User: The target is the acyl carrier protein from Agaricomycetes.

Target sequence: MSLFRFAARTSALSRAAWSVRSVPRAFVPRAGYASSSGLSKDSIQTRIFDVLKGYEKIDPTKVLTPTASFAKDLGLDSLDAVEVVMAVEEEFSIEIPDAEADAIQSVDQAVDYIAKTPEAH

Starting binder: SKRRLRMRLRKQSLAELLPVRSPWLAEIDKLGGDEGAQAALYAEMERFLFTQWKAGNARIEAIVAAQ

Co-folded model of the target and the binder:
Amino acid sequence: MSLFRFAARTSALSRAAWSVRSVPRAFVPRAGYASSSGLSKDSIQTRIFDVLKGYEKIDPTKVLTPTASFAKDLGLDSLDAVEVVMAVEEEFSIEIPDAEADAIQSVDQAVDYIAKTPEAH
Amino acid sequence: SKRRLRMRLRKQSLAELLPVRSPWLAEIDKLGGDEGAQAALYAEMERFLFTQWKAGNARIEAIVAAQ
């Protein structure tokens, strides 16, 4: 029905308000080292950027930022976003359940998901 | 493995859905000059295709579970 969106900012839901890494208060490990997967967030982000740079539909003049929204900033419709998330699953050798995959709408959300996923590599 | 089967079937499903956009985009182009109508039809296209994607995933899970 009326999932109104023309061009980029499509019906894909943007949920950027909640991104957390749990750090014990008694210890302050360096950020990026404290991921469940053992991958630093910097390495995860770089690999996701490489996946996105290989994606034909992304404007090559777009600057990829750590918080880039698939729909708003990269102009991807909902099926394009599905394709990107599937490429991320392959890159890190994981399966993302549909509900979690639907909630991933930006680079930092994908990074956070991978960082908390122990089987990612 | 079931993971590889699921991923292969999901890729096939997506590959079948992506070209379905073409006739919708052709109809959207016919509405040139009416940006509101184009946006509405585009949103309908996206909702329809995403619904088909989710239905396909349910069928894929049934296939994978039968293995």

Model: All structures and binding effects described here come from predictions, not measurements.

User: What does the binder mutation R10T do?

Model: Predicted affinity is much lower. R10, in the binder's first helix, forms salt bridges with target E89 and D98, and with threonine no reliable complex emerges. A short, neutral side chain probably cannot reach or compensate those acids.

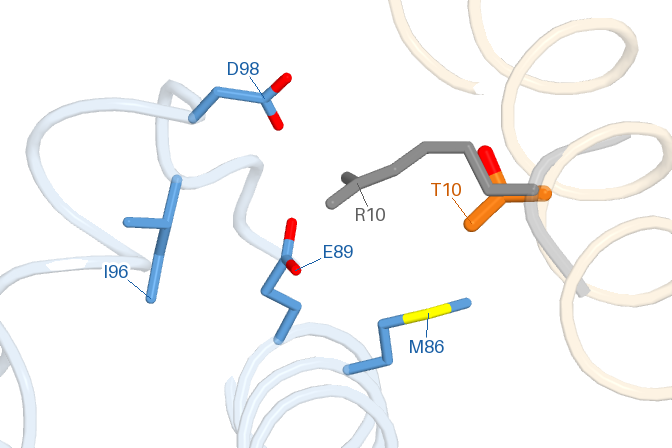
R10T overlaid on the earlier design's pose near target E89 and D98, with the old side chain gray, the new one orange and target residues blue. Throughout, dashed lines are the polar contacts of just the one model drawn; the discussion ignores those that don't recur across predictions.

User: What about A39W with F50Y, both in the second helix?

Model: This candidate is expected to be a weaker binder. A39 touches target F4, whereas tryptophan rests against R5 and F6. Y50 replaces phenylalanine's contact with target D102 with a hydrogen bond. These contacts don't explain the decline, and neither mutation can be blamed individually. Both are dropped.

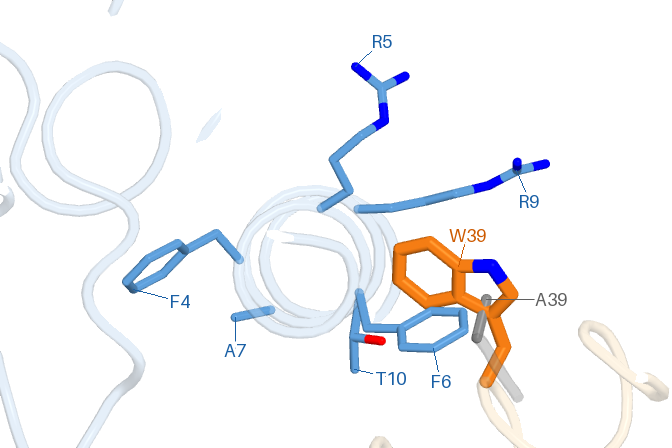
A39W with target F4, R5 and F6.

User: How does R10K fare?

Model: It is predicted to be beneficial and becomes the running best. Lysine gives up the bridge to target E89, keeps the one to D98 and lies against M86. Binder E46 also gains a hydrogen bond to target S78. Unlike threonine, lysine preserves charge and reach, and its slimmer tip may fit better beside the methionine.

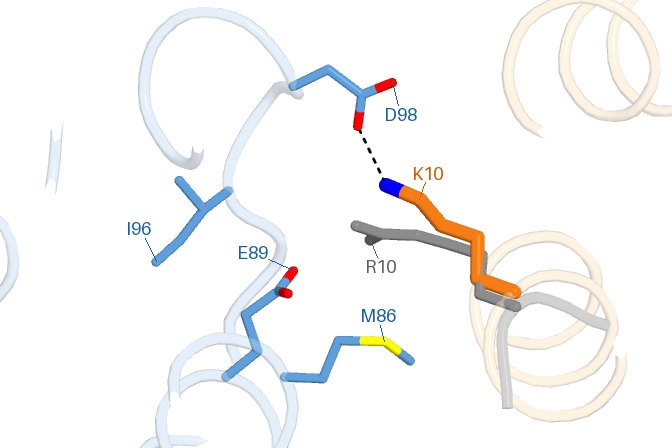
R10K with target M86, E89 and D98.

User: And K54R, in the second helix?

Model: The mutation is predicted to be neutral. Either residue forms a salt bridge with target D102, so a long, positive side chain seems sufficient. The running best keeps K54.

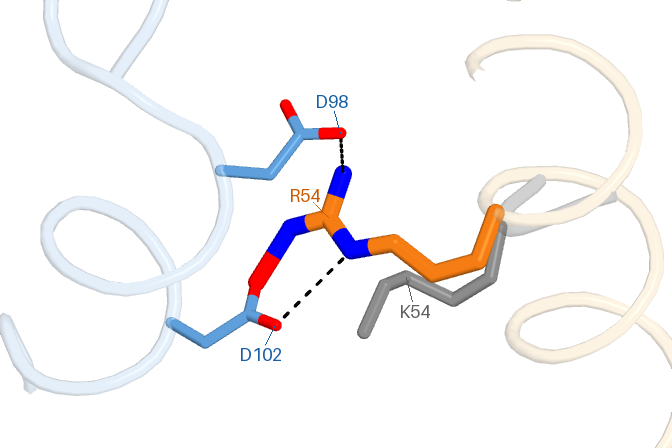
K54R with target D98 and D102.

User: What happens with R6E, in the first helix?

Model: It is predicted to be strongly deleterious. R6 lies against target E95 and pairs with its charge, while the glutamate candidate has no dependable binding arrangement. Turning that attraction into repulsion is a likely contributor.

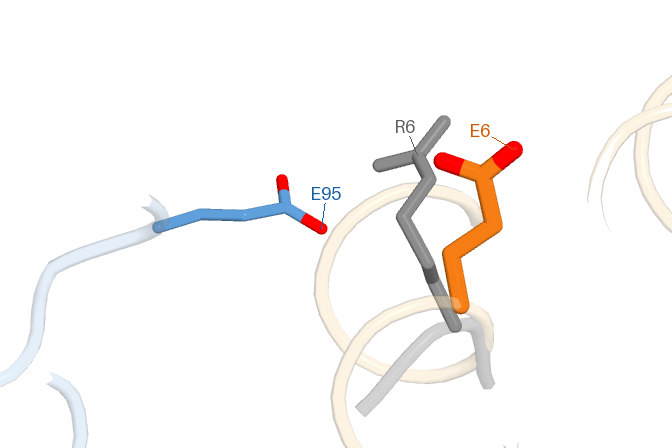
R6E overlaid on the earlier design's pose beside target E95.

User: How about E46Y, in the second helix?

Model: This is expected to be a much weaker binder. E46 sits against target D77, despite their shared charge, and hydrogen-bonds to S78, including its backbone. Tyrosine touches and hydrogen-bonds to D77 but loses the S78 bonds, and binder Y42 loses its hold on D77. Bonding to S78 may matter more than relieving the repulsion.

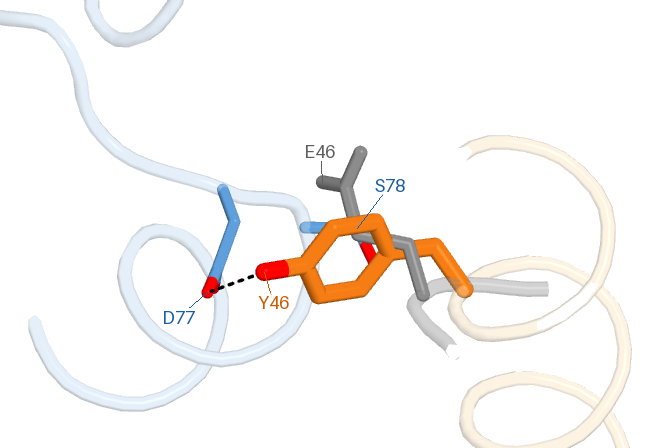
E46Y with target D77 and S78.

User: What does R6L do?

Model: Predicted affinity is far lower. Leucine cannot reproduce arginine's salt bridge to target E95, and the model finds no trustworthy complex. Since leucine is uncharged, repulsion is evidently not the only way to lose ground here.

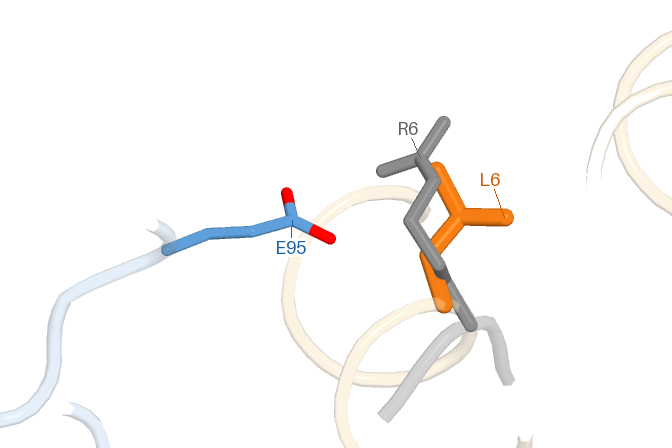
R6L overlaid on the earlier design's pose beside target E95.

User: And L14I together with E46K?

Model: The pair is predicted to be highly deleterious, leaving the binder's placement uncertain. L14, in the first helix, nestles against target L79, V82 and E83, where isoleucine's branching near the backbone could fit poorly. Lysine might complement target D77 but cannot accept hydrogen bonds from S78 as glutamate can. Either mutation, or both, could be responsible.

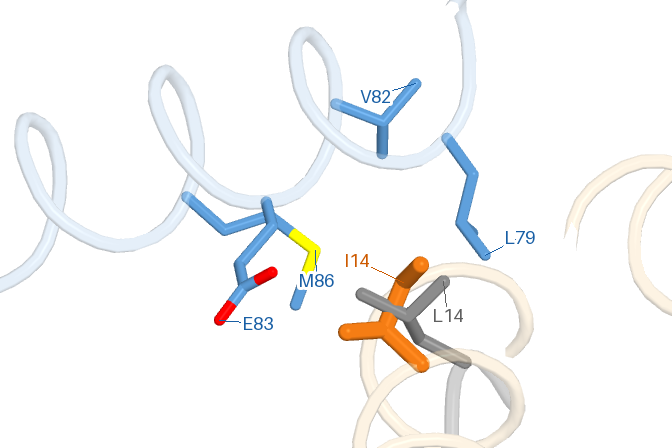
L14I with target L79, V82, E83 and M86.

User: What about L18K with N57Y?

Model: This candidate is expected to be a stronger binder, and both mutations enter the running best. In the first helix, position 18 trades a hydrophobic contact with target L79 for a salt bridge to E83. In the second, Y57 still touches target D98 but lacks asparagine's hydrogen bond.

Other binder residues adjust: K10 switches its bridge from D98 to E89, M7 reaches M86, K11 loses close packing with E90, and Y42 no longer hydrogen-bonds to D77. Extra positive charge plausibly suits this acidic surface, but the two mutations' effects cannot be separated.

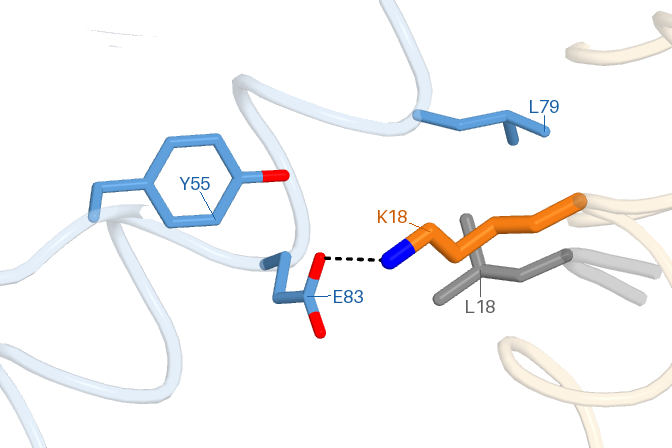
L18K with target Y55, L79 and E83.

User: How does F50R fare?

Model: Predicted affinity is higher, making this the running best. F50 by now leans on target S78, which arginine only grazes, so its direct contacts don't explain the gain. Elsewhere, binder R3 gains a hydrogen bond to the backbone of target S93, and binder W53 gains one to D98. Those bonds, or general attraction to the acidic face, may account for it.

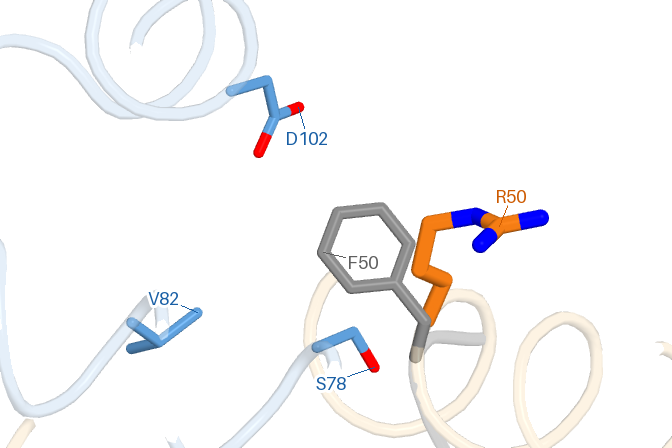
F50R with target S78, V82 and D102.

User: And E46D?

Model: Predicted affinity is essentially unchanged. Aspartate keeps the hydrogen bonds to target S78 and remains near D77, though no longer pressed against it. Binder R3 picks up target I94, while binder L14 loses V82. The shorter acid apparently does the same job, and E46 stays.

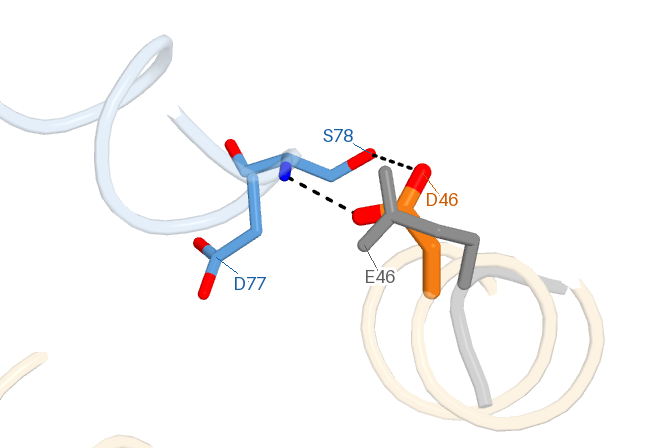
E46D with target D77 and S78.

User: What does E46T do?

Model: It is expected to give a weaker binder. Threonine touches target S78 and hydrogen-bonds to it through its own backbone, but the carboxylate's bonds are gone. Binder L14 again loses V82, but that also happens with aspartate, so the missing carboxylate is the likelier cause.

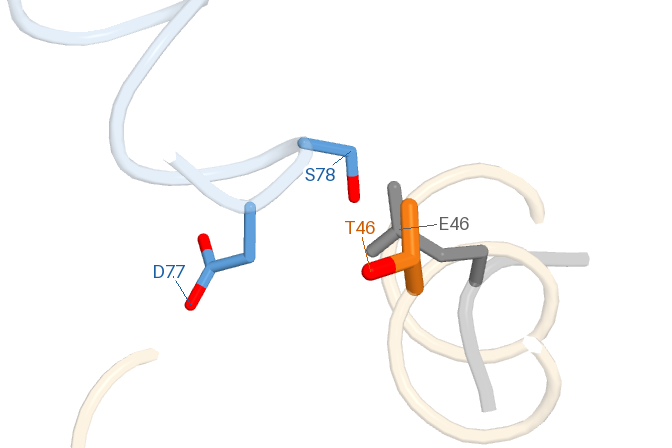
E46T with target D77 and S78.

User: How about R6K?

Model: It is predicted to be severely deleterious. Although lysine keeps the positive charge, no convincing complex is modelled. The bridge to target E95 may depend on arginine's longer reach and broad guanidinium group, so a swap that helps at position 10 does not transfer here.

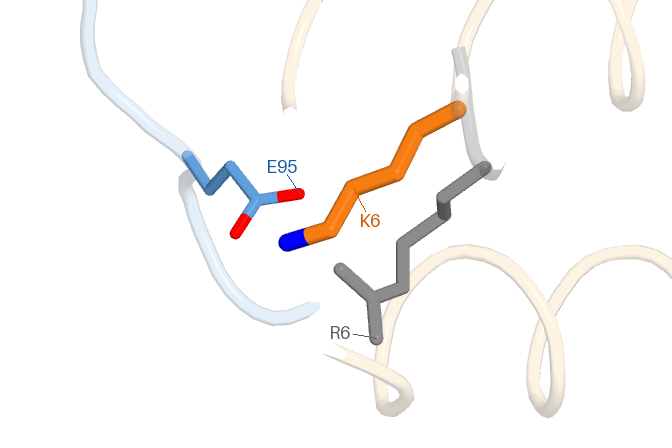
R6K overlaid on the earlier design's pose beside target E95.

User: What happens with R21Y?

Model: The candidate is expected to be a far weaker binder. R21, in the first helix, bridges target D77 and D80 and touches L79, despite the like charge of K57 nearby. With tyrosine the docking becomes unreliable, probably because a neutral ring cannot replace those salt bridges.

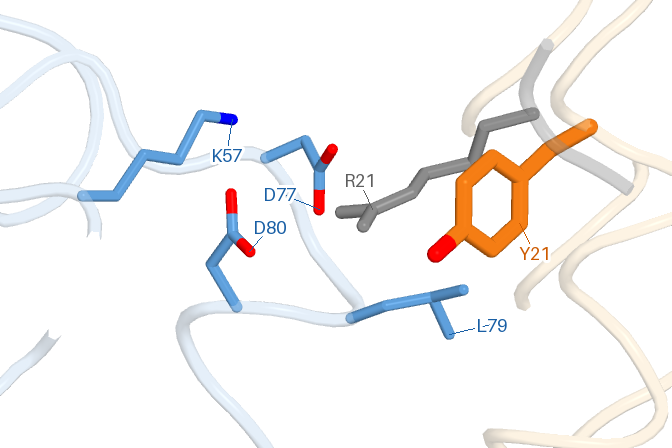
R21Y overlaid on the earlier design's pose near target K57, D77, L79 and D80.

User: And R6Y?

Model: Predicted affinity is much lower. Tyrosine rests on target E95 without a salt bridge, and the binder shifts. Its R3 loses the bond to target S93, L14 loses contact with M86, and K18 loses a bridge to E56. This suggests that arginine helps hold the whole first helix in position.

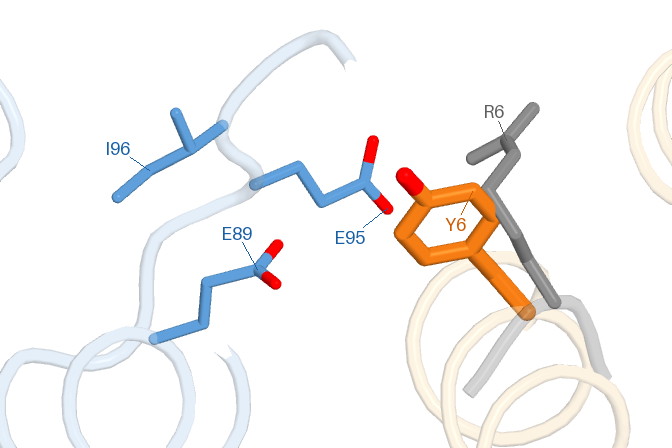
R6Y with target E89, E95 and I96.

User: What about E46I?

Model: It is predicted to be strongly deleterious. Isoleucine only brushes target D77 and S78, and its side chain cannot hydrogen-bond. Binder R3, K18 and W53 also lose their links to target S93, E56 and D98, respectively. A hydrophobic group seems a poor match for this polar site.

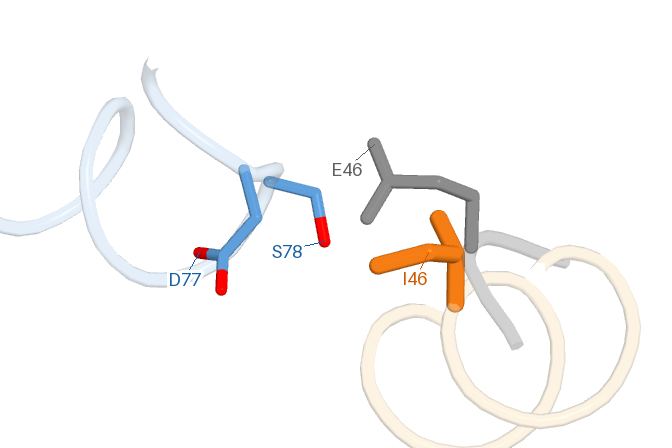
E46I with target D77 and S78.

User: Which design is best overall, and what does this target want?

Model: The best carries R10K, L18K, F50R and N57Y. It is expected to be a much stronger binder than the start, and its interface is modelled with confidence.

Final binder: SKRRLRMRLKKQSLAELKPVRSPWLAEIDKLGGDEGAQAALYAEMERFLRTQWKAGYARIEAIVAAQ

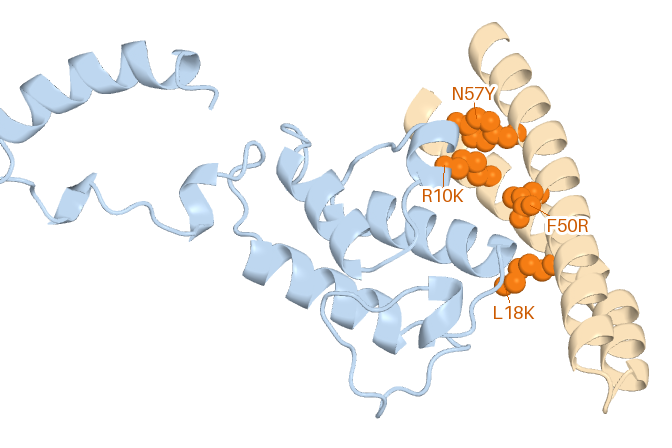
The whole final complex, with the target pale blue, the binder pale orange and side chains that differ from the start as orange spheres.

The predictions favor long, positive binder side chains facing the target's acids: arginine specifically at 6 for E95, arginine at 21 for D77 and D80, and lysine at 10 for E89. K11 pairs with E90, and K18, introduced only alongside Y57, with E56 and E83. Either lysine or arginine serves at 54, near D102, and arginine is preferred to phenylalanine at 50 despite little direct contact.

Between these charges, binder M7, L14, L17, L49 and W53 cover the hydrophobic patch of target L79, V82 and M86, though none is varied alone. Position 46 is the exception to the preference for positive charge, favoring glutamate or aspartate to hydrogen-bond with S78.

The predictions argue against replacing R6, even with lysine, against threonine at 10 or tyrosine at 21, and against removing the carboxylate at 46 merely because it sits beside another acid.